# Designing a minibinder for an OmpH family outer membrane protein

The target is an OmpH family outer membrane protein from the Bacteroidota/Chlorobiota group.

Target sequence: MSQTKVGYIDSKKIIDGMQDSRDAKARLDNQVTEWQTELKVLEDSLQNMKDDFEKKKLILTDQLKEQTETQIKNLETRVINFRTEKFGENGEYFQKQTEFMKPVLDKVFKAIEIVAKDGNYDYVFDRSSEIMLLYVNENYDLTLKVINTLEGK

Starting binder: MSVSELLFLARFIYRMAVEGSEGDDDDAEALRKAYREIIRSGGGNPEDLREILERLARENPDSPMVQAYLAQLLRQLAQ

Predicted complex (target, then binder):
Amino acid sequence: MSQTKVGYIDSKKIIDGMQDSRDAKARLDNQVTEWQTELKVLEDSLQNMKDDFEKKKLILTDQLKEQTETQIKNLETRVINFRTEKFGENGEYFQKQTEFMKPVLDKVFKAIEIVAKDGNYDYVFDRSSEIMLLYVNENYDLTLKVINTLEGK
Amino acid sequence: MSVSELLFLARFIYRMAVEGSEGDDDDAEALRKAYREIIRSGGGNPEDLREILERLARENPDSPMVQAYLAQLLRQLAQ
């Protein structure tokens, strides 16, 4: 019975070296900038409404004062909701990080499978994980082979 | 999607959830425990993994980080 053959990779090194990964990060950064611009518009509108109200409140009827206070409160709520919807725990930022990176991760996973099958490996460990590998045989480091496979070499 | 493929993705999502959080040490610890259980028990078939994810969601109702993490994994598993 032959020995179990175990290889390893550094997935962080593979992913960080891919142009697709850099493009995904840039795309995410652009989305964040777009959201920050939208948020600034809301925050400026809120501040302008508050400033205008303070200038005019002594001459407003009770009905108009109450109406304006409600509009301010509604806009304050919109600012809070925007922050939560985009940047909250299960917000769009977290979801888009995964959405933009998943194609990159899919390519890496497929390349690992190709290299592992070509070399008849039974297991491939990721050395960039929390698992501490105290010794590795560098002959079984598949990182460069995976990189070459991703580059069409 | 295979279980191995989902587990590879699960680590990436975990790292992003941890790196994005400045937060509550208890929530981060709950997330770490959930992640470790997923990795240790991930094997076999996707239905077993789905049951583990759903159980962990029920067991951590007050942990926003765990809920967000598990929702993302369940979304990927459903694809």

All structures here, and all gains, losses and neutral results, are computed rather than measured.

## Step 1: Binder positions 12 and 76

Q: The starting binder is our baseline. Does predicted binding rise after mutating phenylalanine 12 to methionine and glutamine 76 to glycine?

A: No, it falls, so the baseline stays. Phe12 lies against target Met101 and Leu105, and Gln76 against Lys102. The variant cannot be placed reliably, and either mutation could be responsible.

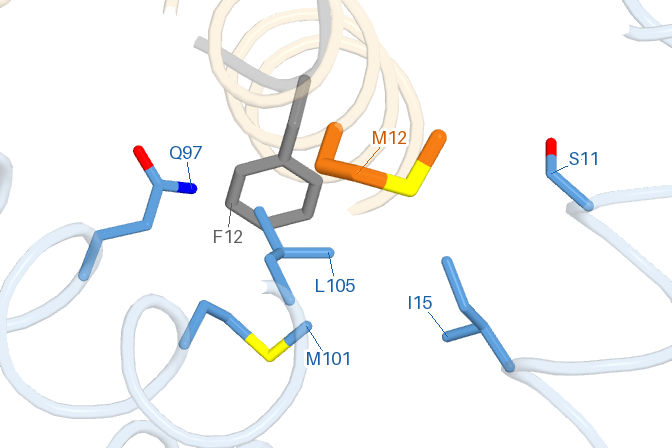
Phenylalanine 12 to methionine near target Met101 and Leu105, with the old side chain gray, the new one orange and target residues blue. In every panel, a dashed line is a polar contact in that particular model; some don't hold up in repeat predictions, and the text doesn't count them.

## Step 2: Binder position 68

Q: What is the net effect of alanine 68 to tyrosine?

A: A large predicted loss. Ala68, in helix 4, sits against target Asn90 and Phe94. No dependable binding arrangement emerges with tyrosine, perhaps because its ring lacks room.

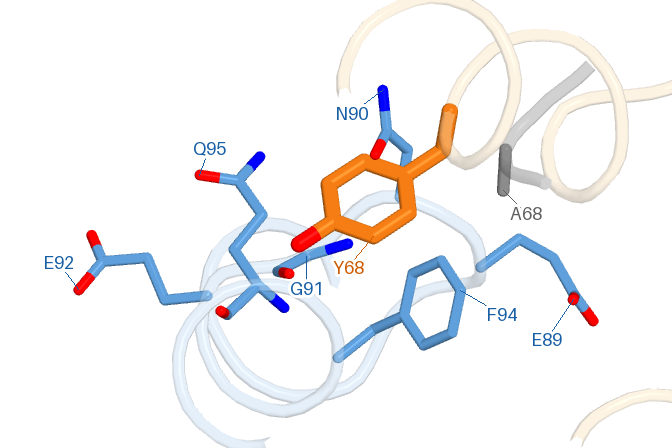
Alanine 68 to tyrosine, overlaid on the earlier pose, near target Asn90 and Phe94.

## Step 3: Binder position 8

Q: Is phenylalanine 8 to lysine likely to strengthen binding?

A: No, it probably weakens it greatly. Phe8, in helix 1, nestles among target Ser11, Leu105, Val108 and Phe109. The variant's placement is uncertain, but burying a charge in this mostly oily patch would be costly.

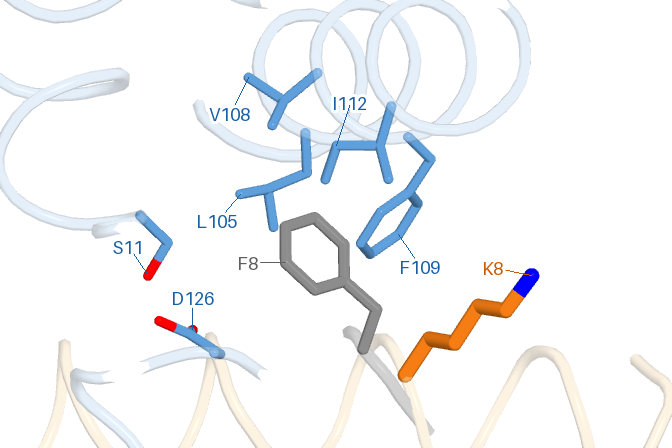
Phenylalanine 8 to lysine near target Leu105, Val108 and Phe109.

## Step 4: Binder positions 22 and 67

Q: Does predicted binding rise after glutamate 22 to valine and glutamine 67 to valine?

A: Yes, it rises, and both mutations enter the baseline. Neither original residue holds a steady contact. Now Val22, in a loop, meets target Phe87 and Tyr93, while Val67 meets Glu89. The binder shifts, bringing its Phe12 against target Ile15. Added nonpolar contact plausibly helps, though neither valine can be credited alone.

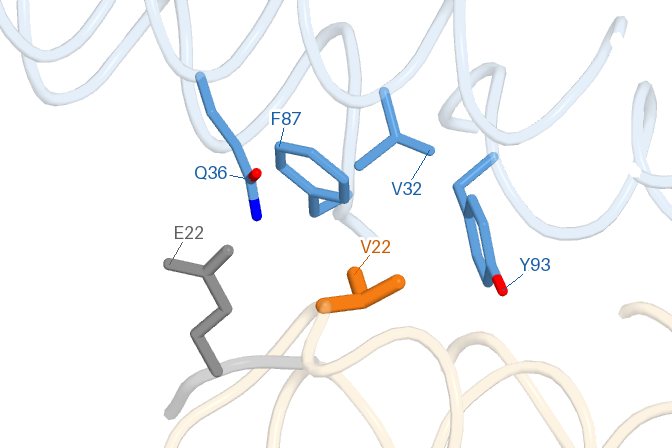
Glutamate 22 to valine near target Phe87 and Tyr93, with the old binder overlaid on the new pose.

## Step 5: Binder position 13

Q: What is the net effect of isoleucine 13 to methionine?

A: A predicted gain, which we carry forward. Met13 keeps isoleucine's contact and backbone hydrogen bond with target Gln97, and also reaches Phe94. Its flexible, unbranched chain may fit this surface better.

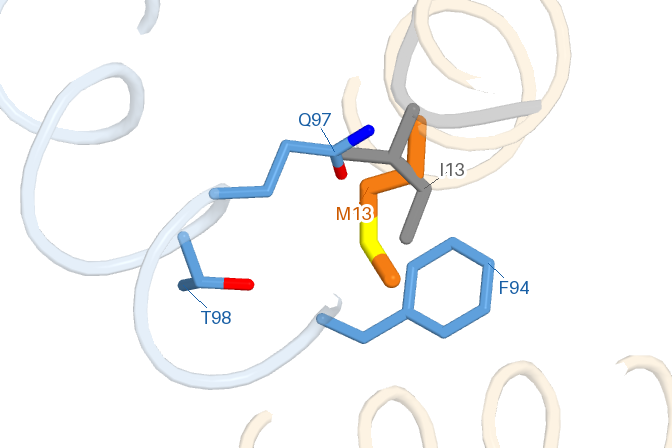
Isoleucine 13 to methionine near target Phe94, Gln97 and Thr98.

## Step 6: Binder position 13

Q: Is methionine 13 to tryptophan likely to strengthen binding?

A: No, it probably weakens it sharply. Trp13 retains target Gln97 and touches Thr98 but gives up Phe94, while binder Gln72 loses target Gln95 and Thr98. The rigid rings may be too bulky here.

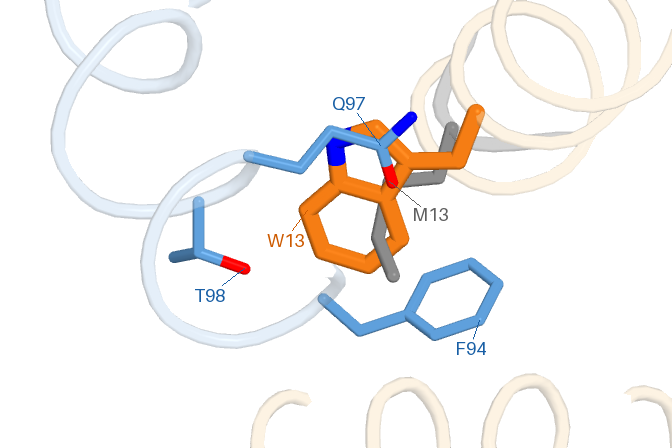
Methionine 13 to tryptophan near target Phe94, Gln97 and Thr98.

## Step 7: Binder positions 31 and 36

Q: Does predicted binding rise after leucine 31 to alanine and arginine 36 to methionine?

A: No, it falls steeply. In helix 2, Ala31 loses leucine's faint contact with target Phe94. Met36 touches target Glu130 but cannot form arginine's salt bridge, although binder Arg11 takes up that pairing. Either mutation could explain the loss.

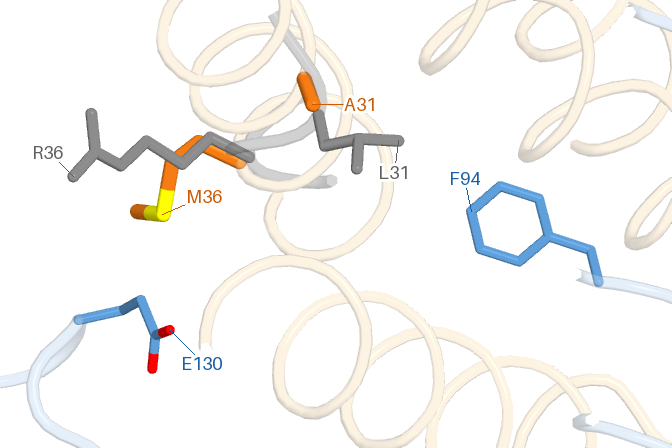
Arginine 36 to methionine and leucine 31 to alanine, with target Glu130 and Phe94.

## Step 8: Binder position 71

Q: What is the net effect of alanine 71 to arginine?

A: A predicted gain, so Arg71 joins the baseline. Alanine only grazes target Glu89, whereas arginine hydrogen-bonds to Asn90. A long polar side chain seems to suit this polar target loop.

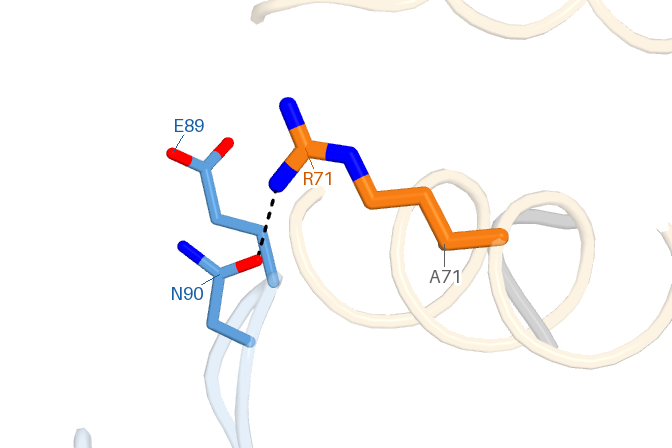
Alanine 71 to arginine near target Glu89 and Asn90.

## Step 9: Binder positions 8 and 12

Q: Are phenylalanine 8 to valine and phenylalanine 12 to glutamate likely to strengthen binding?

A: No, they probably weaken it greatly. The binder's two rings cover target Ile15, Met101, Leu105, Val108 and Phe109. Without them it has no trustworthy placement, possibly because too much hydrophobic surface disappears at once.

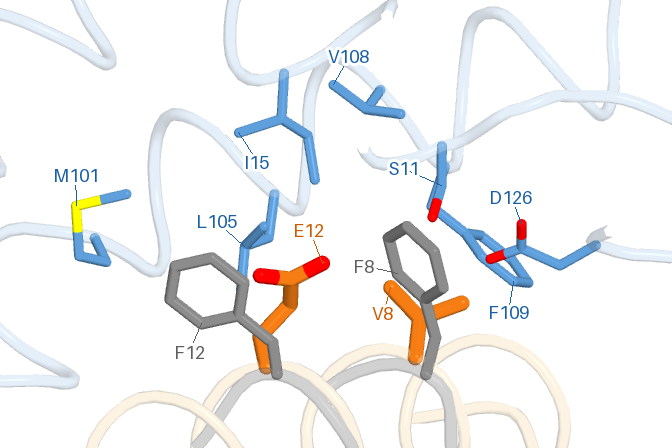
Phenylalanine 8 to valine and phenylalanine 12 to glutamate, overlaid on the earlier pose, near target Met101, Leu105 and Phe109.

## Step 10: Binder position 71

Q: Does predicted binding rise after arginine 71 to lysine?

A: No, it stays flat, and we keep arginine. Lysine also hydrogen-bonds to target Asn90, suggesting that either long donor serves.

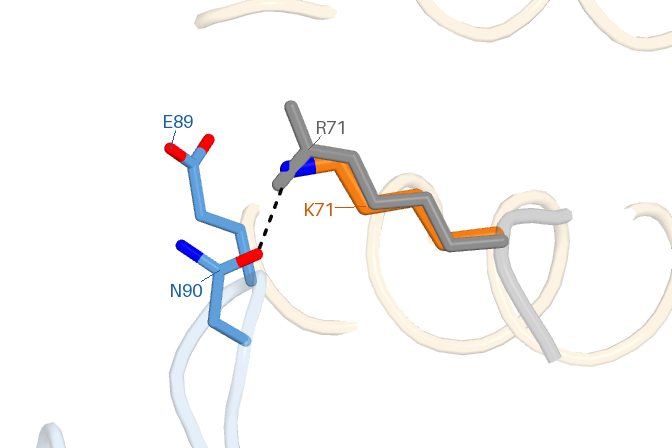
Arginine 71 to lysine near target Glu89 and Asn90.

## Step 11: Binder position 11

Q: What is the net effect of arginine 11 to tyrosine?

A: Essentially none is predicted, so Arg11 stays. Tyrosine forfeits the salt bridge to target Asp126, but still touches Ser129 and hydrogen-bonds to the Ser128 backbone. The exchange may roughly balance.

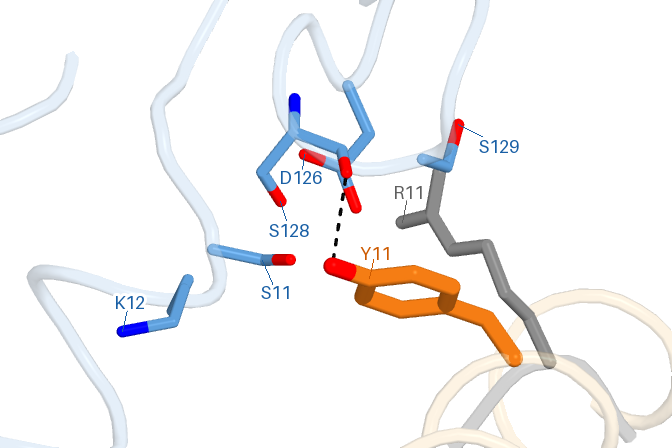
Arginine 11 to tyrosine near target Asp126, Ser128 and Ser129.

## Step 12: Binder position 8

Q: Is phenylalanine 8 to tyrosine likely to strengthen binding?

A: No, it is probably neutral, and Phe8 remains. Tyrosine keeps target Phe109, trades Leu105 and Val108 for Ile15, and hydrogen-bonds to Ser11. The patch apparently accepts either ring.

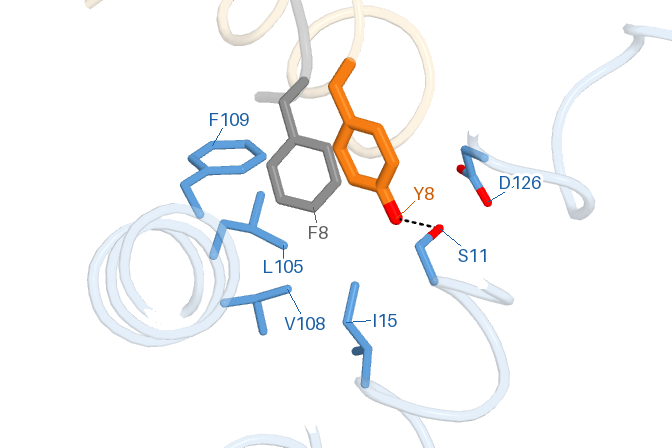
Phenylalanine 8 to tyrosine near target Ser11, Ile15 and Phe109.

## Step 13: Binder positions 4 and 8

Q: Does predicted binding rise after serine 4 to arginine and phenylalanine 8 to alanine?

A: No, it falls. Arg4 loses serine's contact with target Phe109, while Ala8 touches only Phe109, leaving Ser11, Leu105 and Val108. The missing ring is a plausible cause, but Arg4 may contribute.

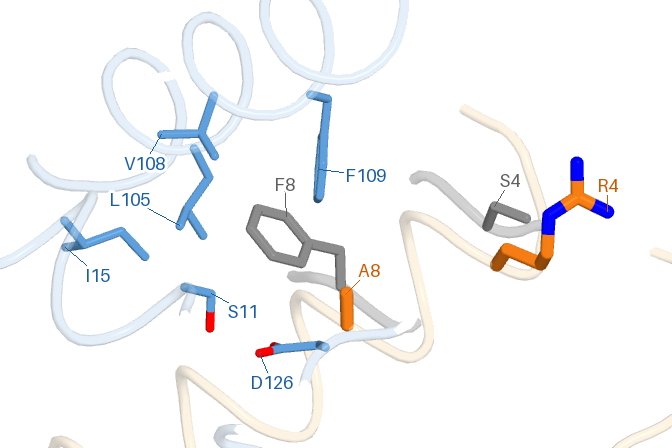
Phenylalanine 8 to alanine and serine 4 to arginine, with target Leu105, Val108 and Phe109.

## Step 14: Binder position 5

Q: What is the net effect of glutamate 5 to lysine?

A: No appreciable change is predicted, so Glu5 stays. Both side chains rest against target Phe109, suggesting that the sign of the charge matters little.

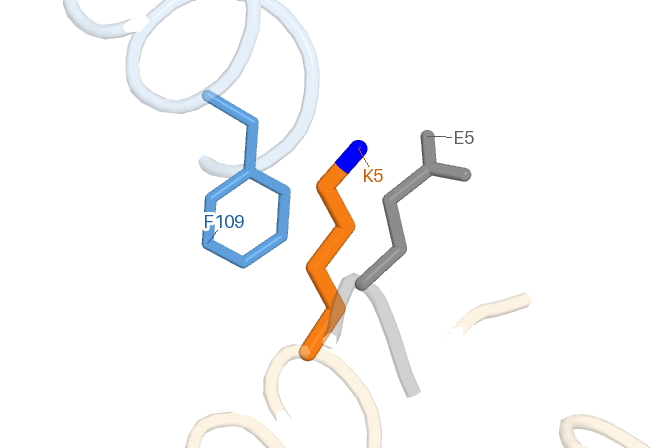
Glutamate 5 to lysine beside target Phe109.

## Step 15: Binder position 15

Q: Is arginine 15 to lysine likely to strengthen binding?

A: No, it is probably neutral, and we retain arginine. Lys15 loses the hydrogen bond to the target's Ser128 backbone and only brushes Glu130. Binder Arg11 picks up that bond, which may compensate.

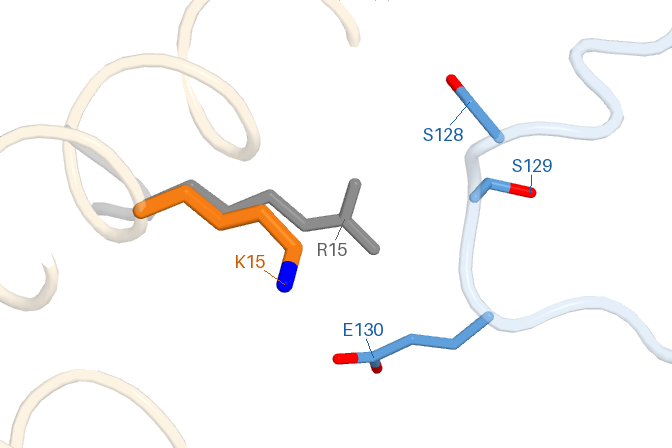
Arginine 15 to lysine near target Ser128 and Glu130.

## Step 16: Binder positions 12 and 76

Q: Does predicted binding rise after phenylalanine 12 to glutamate and glutamine 76 to glutamate?

A: No, it stays flat, and neither is kept. Glu12 still touches target Ile15 and Leu105 but loses Met101. Glu76 adds a salt bridge to Lys102, possibly offsetting a cost at position 12. Unlike in step 9, binder Phe8 is intact.

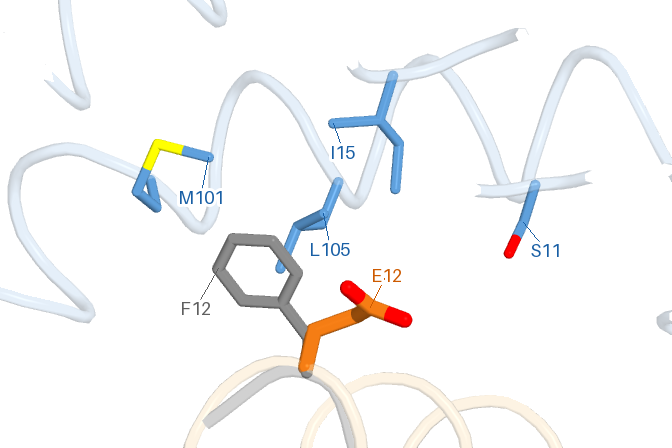
Phenylalanine 12 to glutamate near target Ile15, Met101 and Leu105.

## Step 17: Binder position 5

Q: What is the net effect of glutamate 5 to aspartate?

A: A large predicted loss. Glu5 lies against target Phe109, and the variant cannot be positioned with confidence. Aspartate is shorter and less helix-friendly than glutamate or lysine, but the contacts alone do not explain such a drop.

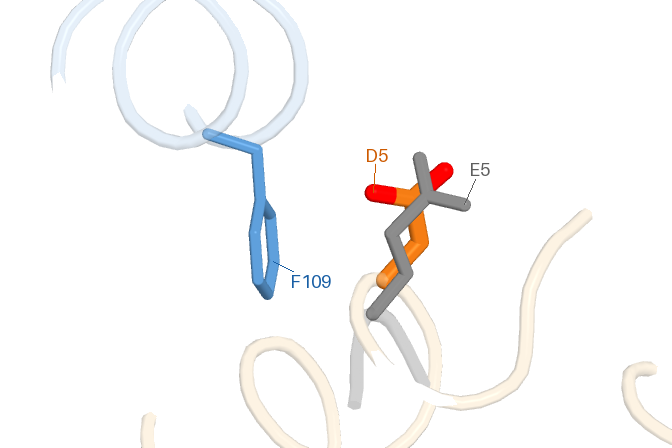
Glutamate 5 to aspartate beside target Phe109.

## What the target wants

The best design is the step 8 baseline, carrying Met13, Val22, Val67 and Arg71. Its modelled interface is confident, and it is predicted to bind far better than the starting binder.

Final binder: MSVSELLFLARFMYRMAVEGSVGDDDDAEALRKAYREIIRSGGGNPEDLREILERLARENPDSPMVVAYLRQLLRQLAQ

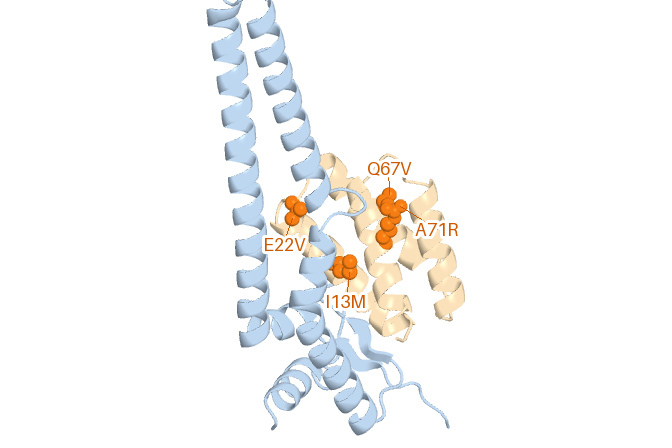
The final complex, with the target pale blue, the binder pale orange and side chains that differ from the start as orange spheres.

Along binder helix 1, the predictions favor an aromatic ring at position 8 against the target's patch around Phe109, and flexible methionine at 13 against Phe94 and Gln97. Phe12 covers target Ile15, Met101 and Leu105, though its replacement is tolerated alongside Glu76.

Elsewhere on the binder, they favor the valine pair at 22 and 67, facing target Phe87, Tyr93 and Glu89. They also favor small alanine at 68 and arginine or lysine at 71 to reach target Asn90. Binder positions 11 and 15 allow some polar substitution.

The predictions argue against lysine at binder position 8, bulky rings at 13 or 68, and aspartate at 5. They also disfavor the paired mutations tried at 31 and 36, Met12 with Gly76, and both pairs that remove the ring at position 8.